# Side-chain preferences of an antibody bound to ribosomal protein bS6

## The target surface

The surface covered by the binder consisted mainly of β-strands and an adjoining loop, where aromatic and aliphatic side chains lay among charged ones. It belonged to the small ribosomal subunit protein bS6 of Alphaproteobacteria, and the binder was an antibody Fv. All structures were modelled rather than measured, so every effect on binding is a prediction.

Target sequence: MAYYESVLVFRQDLTEPQVKEKAAKFTEIIKELGGNVKSTEFWGLKNLAYVIRKNRKAHYVMLNIELPGEQIAELERRSRIDEDVIRFLNVRVDELATTPSVMMKKNNEEGE

Starting antibody: VH: QITLKESGPTLVKPTQTLTLTCTVSGFSISKMDMHWIRQPPGKALEWLGVILLDGKKLYNAAFMSRLTITKDNSKNQVVLTMNNMDPVDTATYYCAASLVGLGIFYLWGQGTLVTVSS VL: DIQMTQSPSSLSASVGDRVTITCKASQDIENELAWYQQKPGKAPKLLIYDATKRKTGVPDRFSGSGYGTDFTFTISSLQPEDIATYFCQQSDKIPYTFGQGTKLEIK

In silico complex, binder last:
């Protein structure tokens, strides 16, 4: 098992209920692949700094997940073929997040 | 561990071209937007531009006539080129990473001071 | 371009004090505001994003509030290690722009 921060970016014209349905769909996909969703963060409809597939805004959802490391490629394939997913990103992390967070690793702020 | 490291000359003469390289370890630049940001001594940070995960580039209009950002996914490197350097361009130059489509800078390099003087 | 105006430019306070820094955007940026801490010779460190959300690992004495154009950053009980320059950044539109910073010192 590996831990990931999984960010899904959905097209702007989905409603909030539709975004929740999508998050539930990906939760079931992750379970099907032998993983588990520990928590879900709905970041809401956010302005994009640039246009993505004719969207100027997008819905951001972050899933804190456990997944067998060999299954990340299949999760990414499932994300790529979903018409409502305009972007996705999976970042492996060393620990489970228990509070709201964005995808981050420590940087060299201590001068290393 | 993810690290970003800027490298290049620390002293440049006026009118010369600056080239800085950001080398990224522990993460693929093909998955994030990669930015260049500078900080003149004692002044506010200035966003220079971004190269997107698909290679498209967006530049701050104040610098776009002199600025080129490129990347090499196979070397996991992002390169800043800035033409016609002037003493006012003296600054610490940072590379930084953000989530796709957002302008929140979660990962920063340590920065490299570039001094422009005769 | 969206201008970010920060106040005050410098501030002296004692350990244990409540510290407040304000940031004003020249146009409505909703909640698209971040706060950073920068110690001398170091890269900025993200503390707050989306105006109010603490980054993981940031102590709860740091908080942010506001929406639209007027934003506030607060340190509820100043600690010696909080000596730094703090600045805001709008994350709404390119070019991303930063406040000029508030230098925080201990009396």
């Amino acid at each position: 098992m590996a831990y990931y921060e999984s960010v899904l970016v959905f097209r702007q014209d989905l409603t909030e209920p539709q975004v929740k349905e999508k998050a539930a769909k990906f939760t079931e996909i992750i379970k099907e692949l032998g993983g588990n969703v520990k928590s879900t963060e709905f970041w809401g409809l956010k302005n994009l700094a640039y246009v993505i597939r004719k969207n100027r805004k997008a819905h951001y959802v972050m899933l804190n997940i456990e997944l067998p490391g060999e299954q990340i490629a299949e999760l990414e394939r499932r994300s790529r073929i979903d018409e409502d997913v305009i972007r996705f990103l999976n970042v492996r992390v060393d620990e489970l997040a228990t509070t709201p967070s964005v995808m981050m690793k420590k940087n060299n702020e201590e001068g290393e | 561990q993810i690290t970003l490291k800027e490298s290049g000359p620390t002293l440049v003469k006026p009118t010369q071209t600056l080239t800085l390289t950001c080398t990224v370890s522990g993460f693929s630049i093909s998955k994030m937007d990669m930015h260049w940001i500078r900080q003149p001594p004692g002044k506010a940070l200035e966003w220079l531009g971004v190269i997107l995960l698909d290679g498209k580039k967006l530049y701050n209009a104040a610098f776009m006539s002199r600025l080129t950002i490129t990347k090499d996914n196979s070397k996991n490197q992002v390169v800043l080129t800035m033409n016609n350097m002037d003493p006012v361009d003296t600054a610490t130059y940072y590379c930084a990473a953000s989530l796709v489509g957002l302008g929140i800078f979660y990962l920063w390099g340590q920065g490299t001071l570039v001094t422009v003087s005769s | 371009d969206i201008q970010m105006t920060q106040s005050p430019s410098s501030l002296s306070a004692s350990v244990g004090d409540r510290v407040t820094i304000t940031c004003k955007a020249s146009q409505d940026i909703e909640n698209e505001l971040a706060w950073y801490q920068q110690k001398p010779g170091k890269a900025p460190k993200l503390l707050i994003y989306d105006a109010t959300k603490r980054k993981t690992g940031v102590p709860d004495r740091f908080s942010g509030s506001g929406y639209g154009t007027d934003f506030t950053f607060t340190i509820s009980s100043l600690q010696p290690e909080d000596i730094a320059t703090y600045f805001c950044q709008q994350s709404d539109k390119i070019p991303y722009t930063f406040g000029q910073g508030t230098k925080l010192e201990i009396k």

Residues were numbered sequentially along each chain, without an antibody numbering scheme. Each round made substitutions in the best design so far, called the parent.

## The binding loops and adjacent framework

The first round combined heavy-chain Val100→Thr + Leu107→Asn with light-chain Asp50→Lys + Ile94→Trp. Val100 had rested against target Arg87 and hydrogen-bonded through its backbone to target Tyr60, while Asp50 had formed a salt bridge with target Lys46. Ile94 had grazed target Ala49, and Leu107 had no lasting partner. The set was predicted to destabilize binding and was dropped. No reliable pose emerged. A lysine facing Lys46 may have been repelled, although its effect could not be separated from the others.

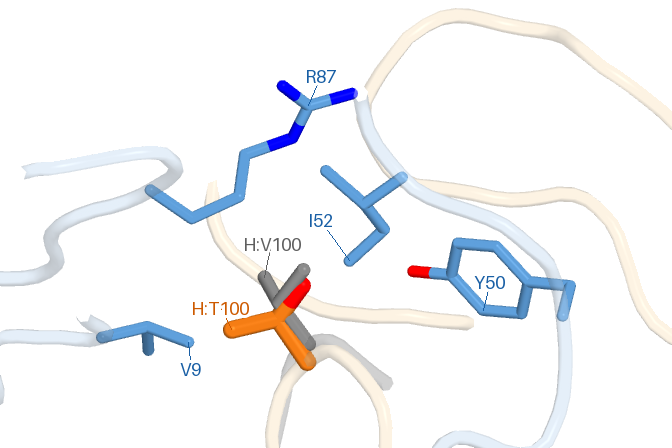
Heavy-chain Val100→Thr is overlaid on the parent's pose near target Tyr50, Ile52 and Arg87, with the old side chain gray, the new one orange and target residues blue. Only one of the repeated predictions is pictured each time, with dashes for its possible hydrogen bonds; only those that persist from model to model count as bonds in the text.

Heavy-chain Leu58→Tyr replaced a CDR-H2 residue that lay against target Tyr50. The variant was predicted to bind about as strongly as the parent, which was retained. Its placement was uncertain, so the contacts offered no explanation.

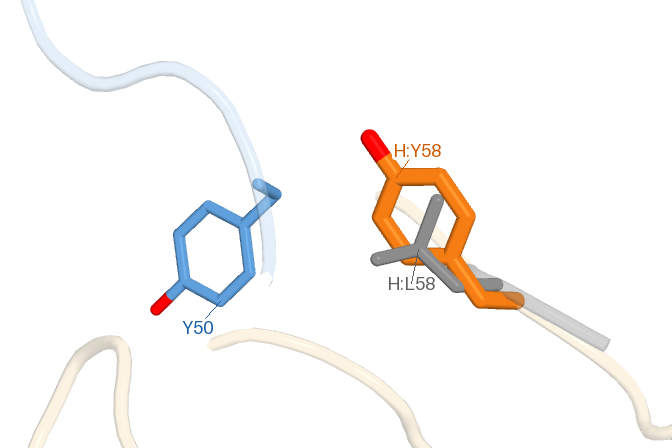
Heavy-chain Leu58→Tyr is shown beside target Tyr50.

Light-chain Tyr49→Arg altered a framework residue that had contacted target Val102. Computed binding strength seemed higher than for the parent, and the variant became the new parent. The pose shifted, and Arg49 lay against target Trp43. An arginine can rest its flat, positively charged end on an indole ring, which may explain the gain.

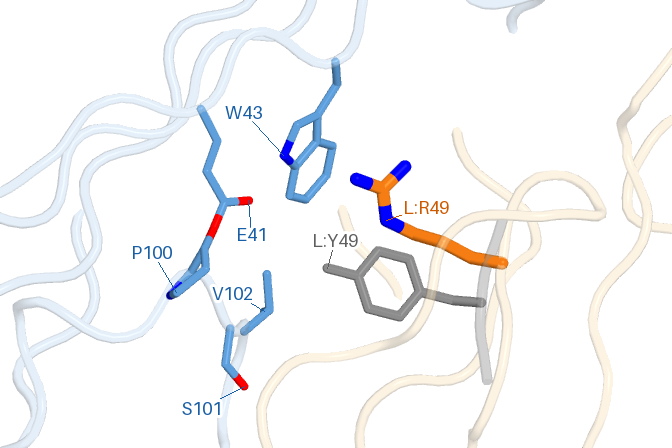
Light-chain Tyr49→Arg is shown with target Glu41, Trp43 and Val102.

## Around target Trp43 and the Ala49–Tyr50 loop

The fourth round paired heavy-chain Gly101→Ser + light-chain Thr56→His. The Gly101 backbone had hydrogen-bonded to target Tyr50 and to the backbone of target Ala49, whereas Thr56 had no persistent contact. The pair left the modelled hold on the target about as it was and was not kept. In a shifted pose, Ser101 bonded to both partners and packed against Tyr50, while His56 skimmed target Glu5 and Thr98. A small side chain apparently fitted at position 101.

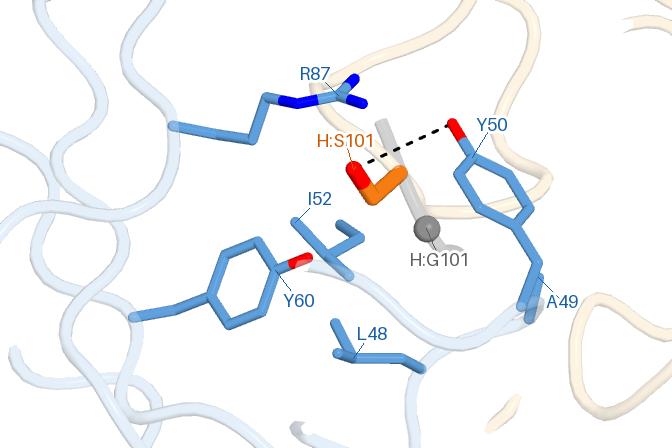
Heavy-chain Gly101→Ser is shown among target Ala49, Tyr50 and Tyr60.

Heavy-chain Tyr106→Glu + light-chain Arg49→Tyr changed two neighbours of target Trp43, which Tyr106 had touched lightly and Arg49 more fully. The pair yielded a looser predicted binder, with no dependable pose, and was discarded. Undoing the favourable arginine probably contributed, and the glutamate's share remained unknown.

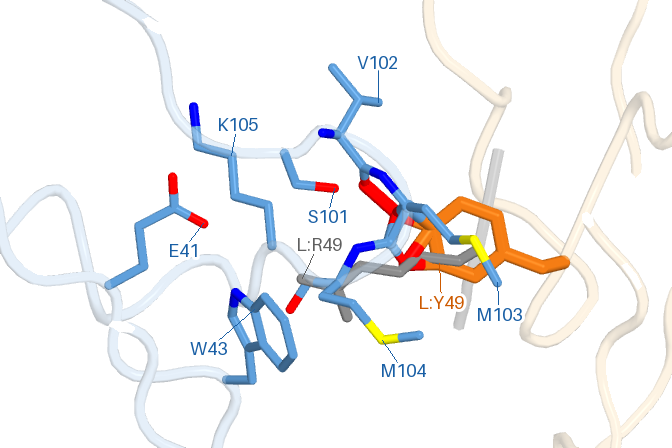
Light-chain Arg49→Tyr is shown with target Glu41, Trp43 and Val102.

The sixth round joined heavy-chain Lys56→Leu + Leu107→Tyr to light-chain Glu30→Asp + Arg49→Tyr. Neither heavy-chain residue had engaged the target consistently, but Glu30 had hydrogen-bonded to target Asn47 and Arg49 had lain on target Trp43. The computed effect on binding was destabilizing, and the parent stood. The variant could not be placed with confidence. Loss of Arg49 was again a plausible cause, and the shorter aspartate may also have fallen short of Asn47.

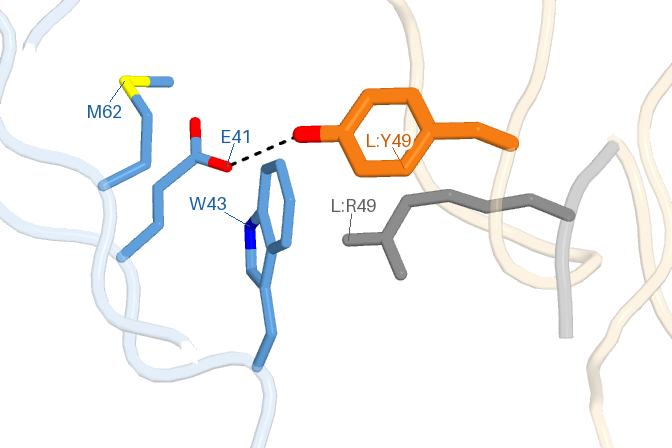
Light-chain Arg49→Tyr is shown near target Glu41, Trp43 and Met62.

Light-chain Asp92→Gln removed a charge that, in this parent, only brushed target Asn47. The variant was expected to bind about as strongly as the parent and was not adopted. The pose moved, leaving Gln92 in marginal contact with target Ala49. Among other adjustments, light-chain Glu32 gained a hydrogen bond to Asn47, and heavy-chain Leu99 replaced heavy-chain Lys31 against target Leu89. Position 92 seemed too peripheral to matter much.

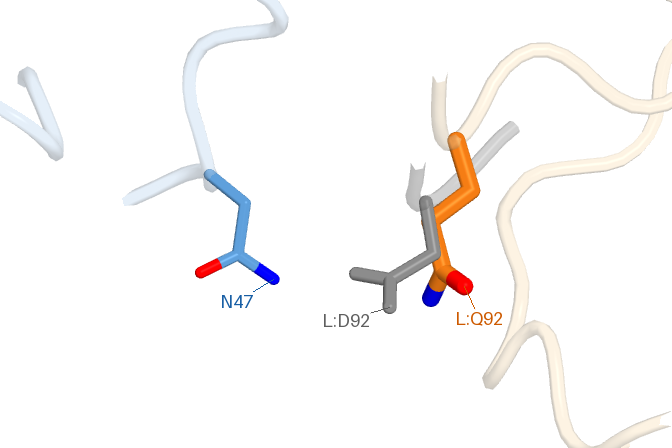
Light-chain Asp92→Gln is shown beside target Asn47.

## CDR-H3 and its neighbours

The eighth round introduced heavy-chain Leu52→Trp + Leu102→Gly and light-chain Glu32→Arg + Tyr96→Thr. Leu52 had packed against target Tyr50, and Leu102 against target Lys46 and Tyr60. Glu32 had made glancing contact with target Lys46 and Asn47, as had Tyr96 with target Ala49. Predicted binding strength seemed far lower than for the parent, and the set was rejected. Without a trustworthy pose the cause was conjectural, but glycine removed a packing side chain and arginine brought positive charge towards Lys46.

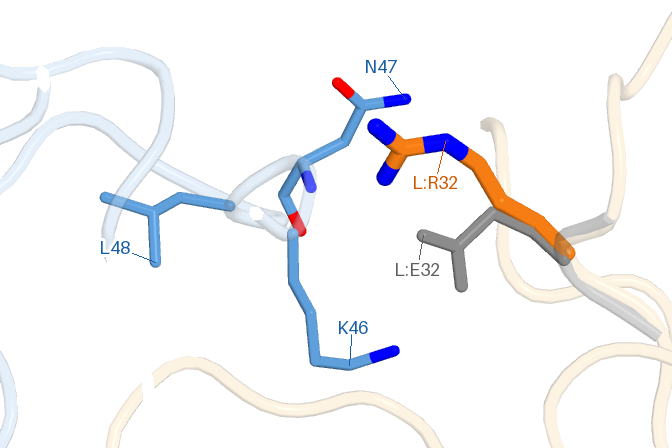
Light-chain Glu32→Arg is overlaid on the parent's pose near target Lys46, Asn47 and Leu48.

Heavy-chain Asp33→Arg + Gly101→Trp altered two partners of target Tyr50. Asp33 had both packed against it and hydrogen-bonded to it, while the Gly101 backbone had bonded to it and to target Ala49. The pair left the predicted hold much looser and was set aside. No clear binding geometry was obtained. Since serine had been tolerated at position 101, the likelier problem was excess bulk, at either site, where the antibody closely approached the target loop.

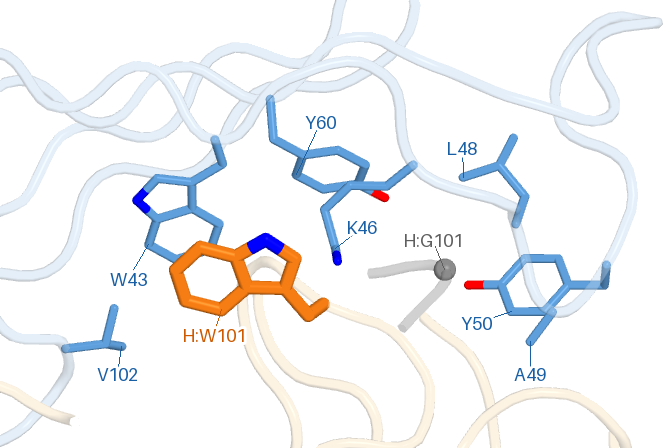
Heavy-chain Gly101→Trp is overlaid on the parent's pose among target Leu48, Ala49, Tyr50 and Tyr60.

The tenth round combined heavy-chain Leu53→Tyr + Leu99→Glu + Leu102→Trp with light-chain Tyr96→Ile. Leu99 had rested on target Trp43, and Leu102 on target Lys46 and Tyr60. Leu53 and Tyr96 had just reached target Arg87 and Ala49, respectively. The combination yielded a far looser computed binder, with an unresolved pose, and was dropped. Burying a carboxylate beside Trp43 or crowding position 102 could each have been costly, but neither was isolated.

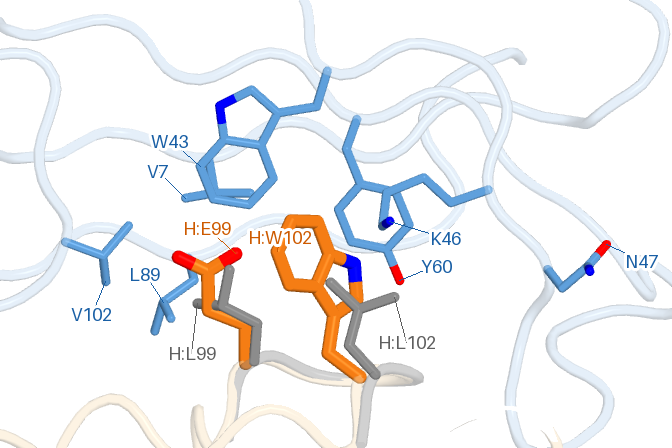
Heavy-chain Leu99→Glu + Leu102→Trp are overlaid on the parent's pose near target Trp43, Lys46, Tyr60 and Leu89.

## The strand face from target Trp43 to Val91

Heavy-chain Leu107→Tyr + light-chain Asp50→Leu replaced, respectively, a residue without a regular contact and a salt-bridge partner of target Lys46. The pair was predicted to be strongly stabilizing for binding and was carried forward. In a shifted pose, Leu50 packed against target Trp43 and Tyr107 against target Val91. Heavy-chain Tyr106 also reached Val91 and hydrogen-bonded to target Glu5, while light-chain Asn31 bonded to Lys46. Broader nonpolar coverage of the strands apparently outweighed the losses, which included the salt bridge and the bond from light-chain Glu30 to target Asn47.

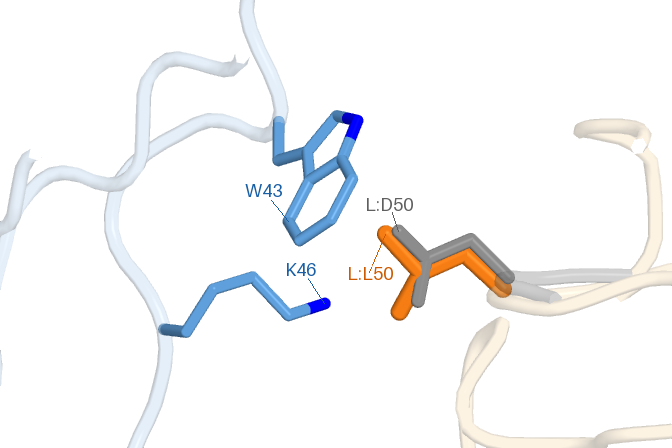
Light-chain Asp50→Leu is shown near target Trp43 and Lys46, with the earlier binder overlaid on the variant's pose.

The twelfth round tested heavy-chain Leu99→Thr + light-chain Ile94→Arg. Leu99 had lain against target Trp43, and Ile94 had scarcely met target Ala49. The variant was modelled as binding about as strongly as the parent, which remained in place. Thr99 only grazed target Val7 and Leu89, whereas Arg94 hydrogen-bonded to the Ala49 backbone. The new bond may have offset the lost packing, or both effects may have been small.

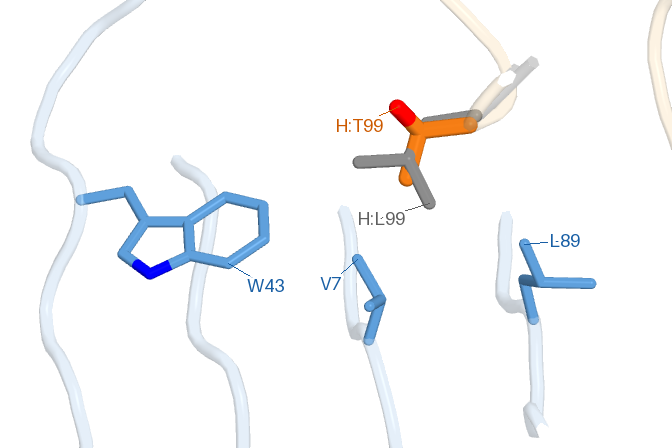
Heavy-chain Leu99→Thr is shown with target Val7, Trp43 and Leu89.

Heavy-chain Leu99→Thr + Tyr107→Leu changed residues that had packed against target Trp43 and Val91, respectively. Computed binding strength seemed level with the parent, and neither substitution was kept. The pose shifted, Thr99 made only faint contacts, and Leu107 had no stable partner, while heavy-chain Phe27 and Tyr106 settled against target Leu89. Tyr107 thus appeared dispensable, which pointed indirectly to light-chain Leu50 as the main source of the eleventh round's gain.

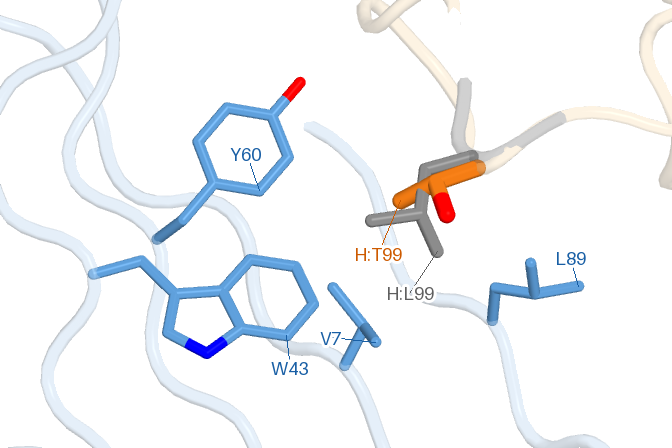
Heavy-chain Leu99→Thr is shown among target Val7, Trp43, Tyr60 and Leu89.

## Between target Trp43 and Tyr60

Heavy-chain Leu102→Tyr, made alone, replaced a side chain that now touched both target Trp43 and Tyr60. It left the predicted hold far looser, and leucine was retained. Tyr102 packed against Tyr60 and target Lys46 but no longer against Trp43. A long, flat ring with a polar tip probably fitted this space less well than a branched aliphatic chain.

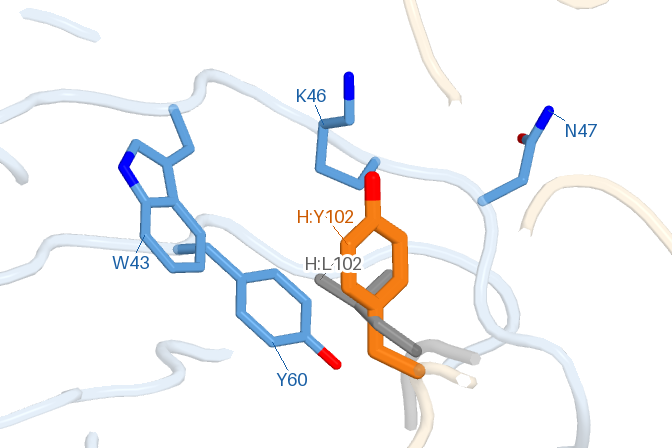
Heavy-chain Leu102→Tyr is shown with target Trp43, Lys46, Asn47 and Tyr60.

Heavy-chain Leu102→Val shortened the same link between target Trp43 and Tyr60. It yielded a looser predicted binder and was not kept, although the penalty was smaller than for tyrosine. Val102 packed against Tyr60 alone. Both a larger and a smaller residue had lost Trp43, suggesting that leucine had the length and shape to meet both rings.

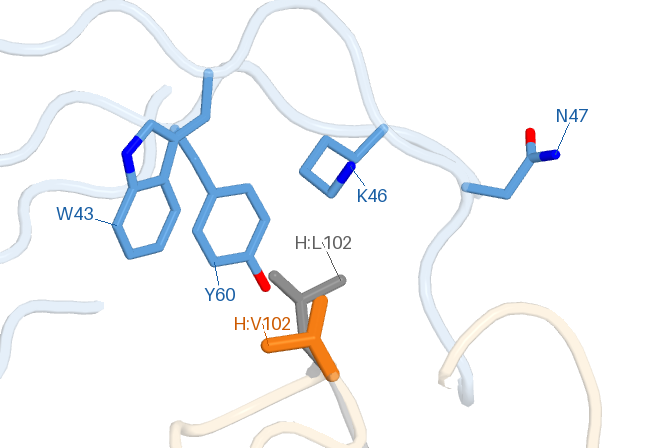
Heavy-chain Leu102→Val is shown with target Trp43, Lys46, Asn47 and Tyr60.

## Target Tyr50 and Arg87

The sixteenth round combined heavy-chain Asp33→Thr + Leu53→Gln + Tyr107→Gly with light-chain Ile94→Arg. Asp33 had packed against and hydrogen-bonded to target Tyr50, and Tyr107 had rested on target Val91. Leu53 and Ile94 had lightly touched target Arg87 and Ala49, respectively. The set was predicted to stabilize binding and was adopted.

Thr33 kept a hydrogen bond to Tyr50, Gln53 gained one to Arg87, and Arg94 gained one to the Ala49 backbone. Gly107 made no lasting contact, and heavy-chain Phe27 and Tyr106 packed against target Leu89, the latter losing its bond to target Glu5. Turning marginal nonpolar contacts into hydrogen bonds plausibly helped, but no single substitution could be credited.

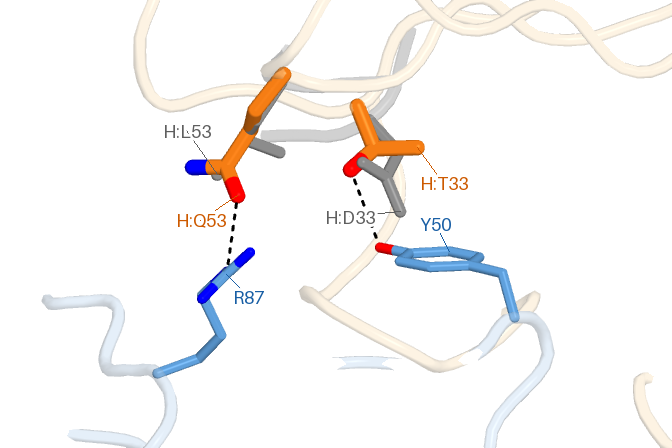
Heavy-chain Asp33→Thr + Leu53→Gln are shown with target Tyr50 and Arg87.

## The assembled interface

This last variant was the best overall, with a confidently modelled interface and far better predicted binding than the starting antibody. It carried heavy-chain Asp33→Thr + Leu53→Gln + Leu107→Gly and light-chain Tyr49→Arg + Asp50→Leu + Ile94→Arg.

Final antibody: VH: QITLKESGPTLVKPTQTLTLTCTVSGFSISKMTMHWIRQPPGKALEWLGVILQDGKKLYNAAFMSRLTITKDNSKNQVVLTMNNMDPVDTATYYCAASLVGLGIFYGWGQGTLVTVSS VL: DIQMTQSPSSLSASVGDRVTITCKASQDIENELAWYQQKPGKAPKLLIRLATKRKTGVPDRFSGSGYGTDFTFTISSLQPEDIATYFCQQSDKRPYTFGQGTKLEIK

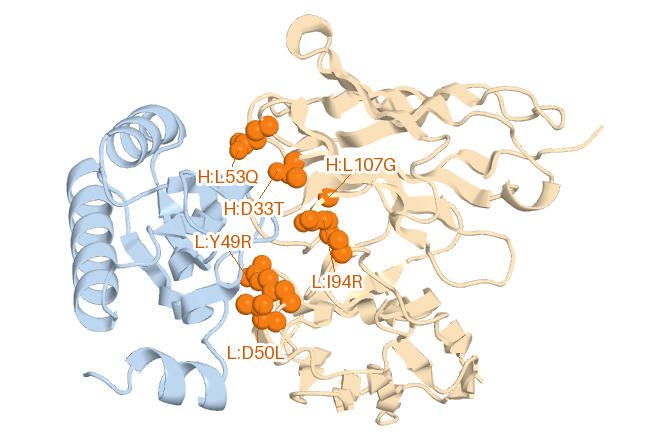
The whole final complex is shown with the target pale blue, the binder pale orange and the side chains that differ from the start as orange spheres.

The predictions favoured a binder that surrounded target Trp43, using arginine at light-chain 49, a nonpolar residue such as leucine at light-chain 50, and leucine at heavy-chain 102 to span Trp43 and target Tyr60. In the final model, Arg49 also formed a salt bridge with target Glu5, and light-chain Thr56 hydrogen-bonded to target Glu5 and Asn64. Aromatic residues at heavy-chain 27 and 106 covered the patch formed by target Leu89 and Val91.

Around this core, the models favoured polar partners. The backbone of heavy-chain 100 and 101 bonded to target Tyr60, Ala49 and Tyr50, with glycine or serine fitting at 101. Hydrogen-bonding side chains at heavy-chain 33 and 53 and light-chain 94 met target Tyr50, Arg87 and Ala49, respectively, while light-chain Asn31 and Glu32 paired with target Lys46. Heavy-chain 58 and 107 and light-chain 92 appeared permissive, and heavy-chain 99 accepted threonine.

The predictions weighed most directly against tyrosine or valine at heavy-chain 102 and tyrosine at light-chain 49. Less certainly, because the evidence came from combined substitutions, they disfavoured positive charge facing target Lys46, acidic residues beside target Trp43, and bulky side chains pressed against the target's Ala49–Tyr50 loop.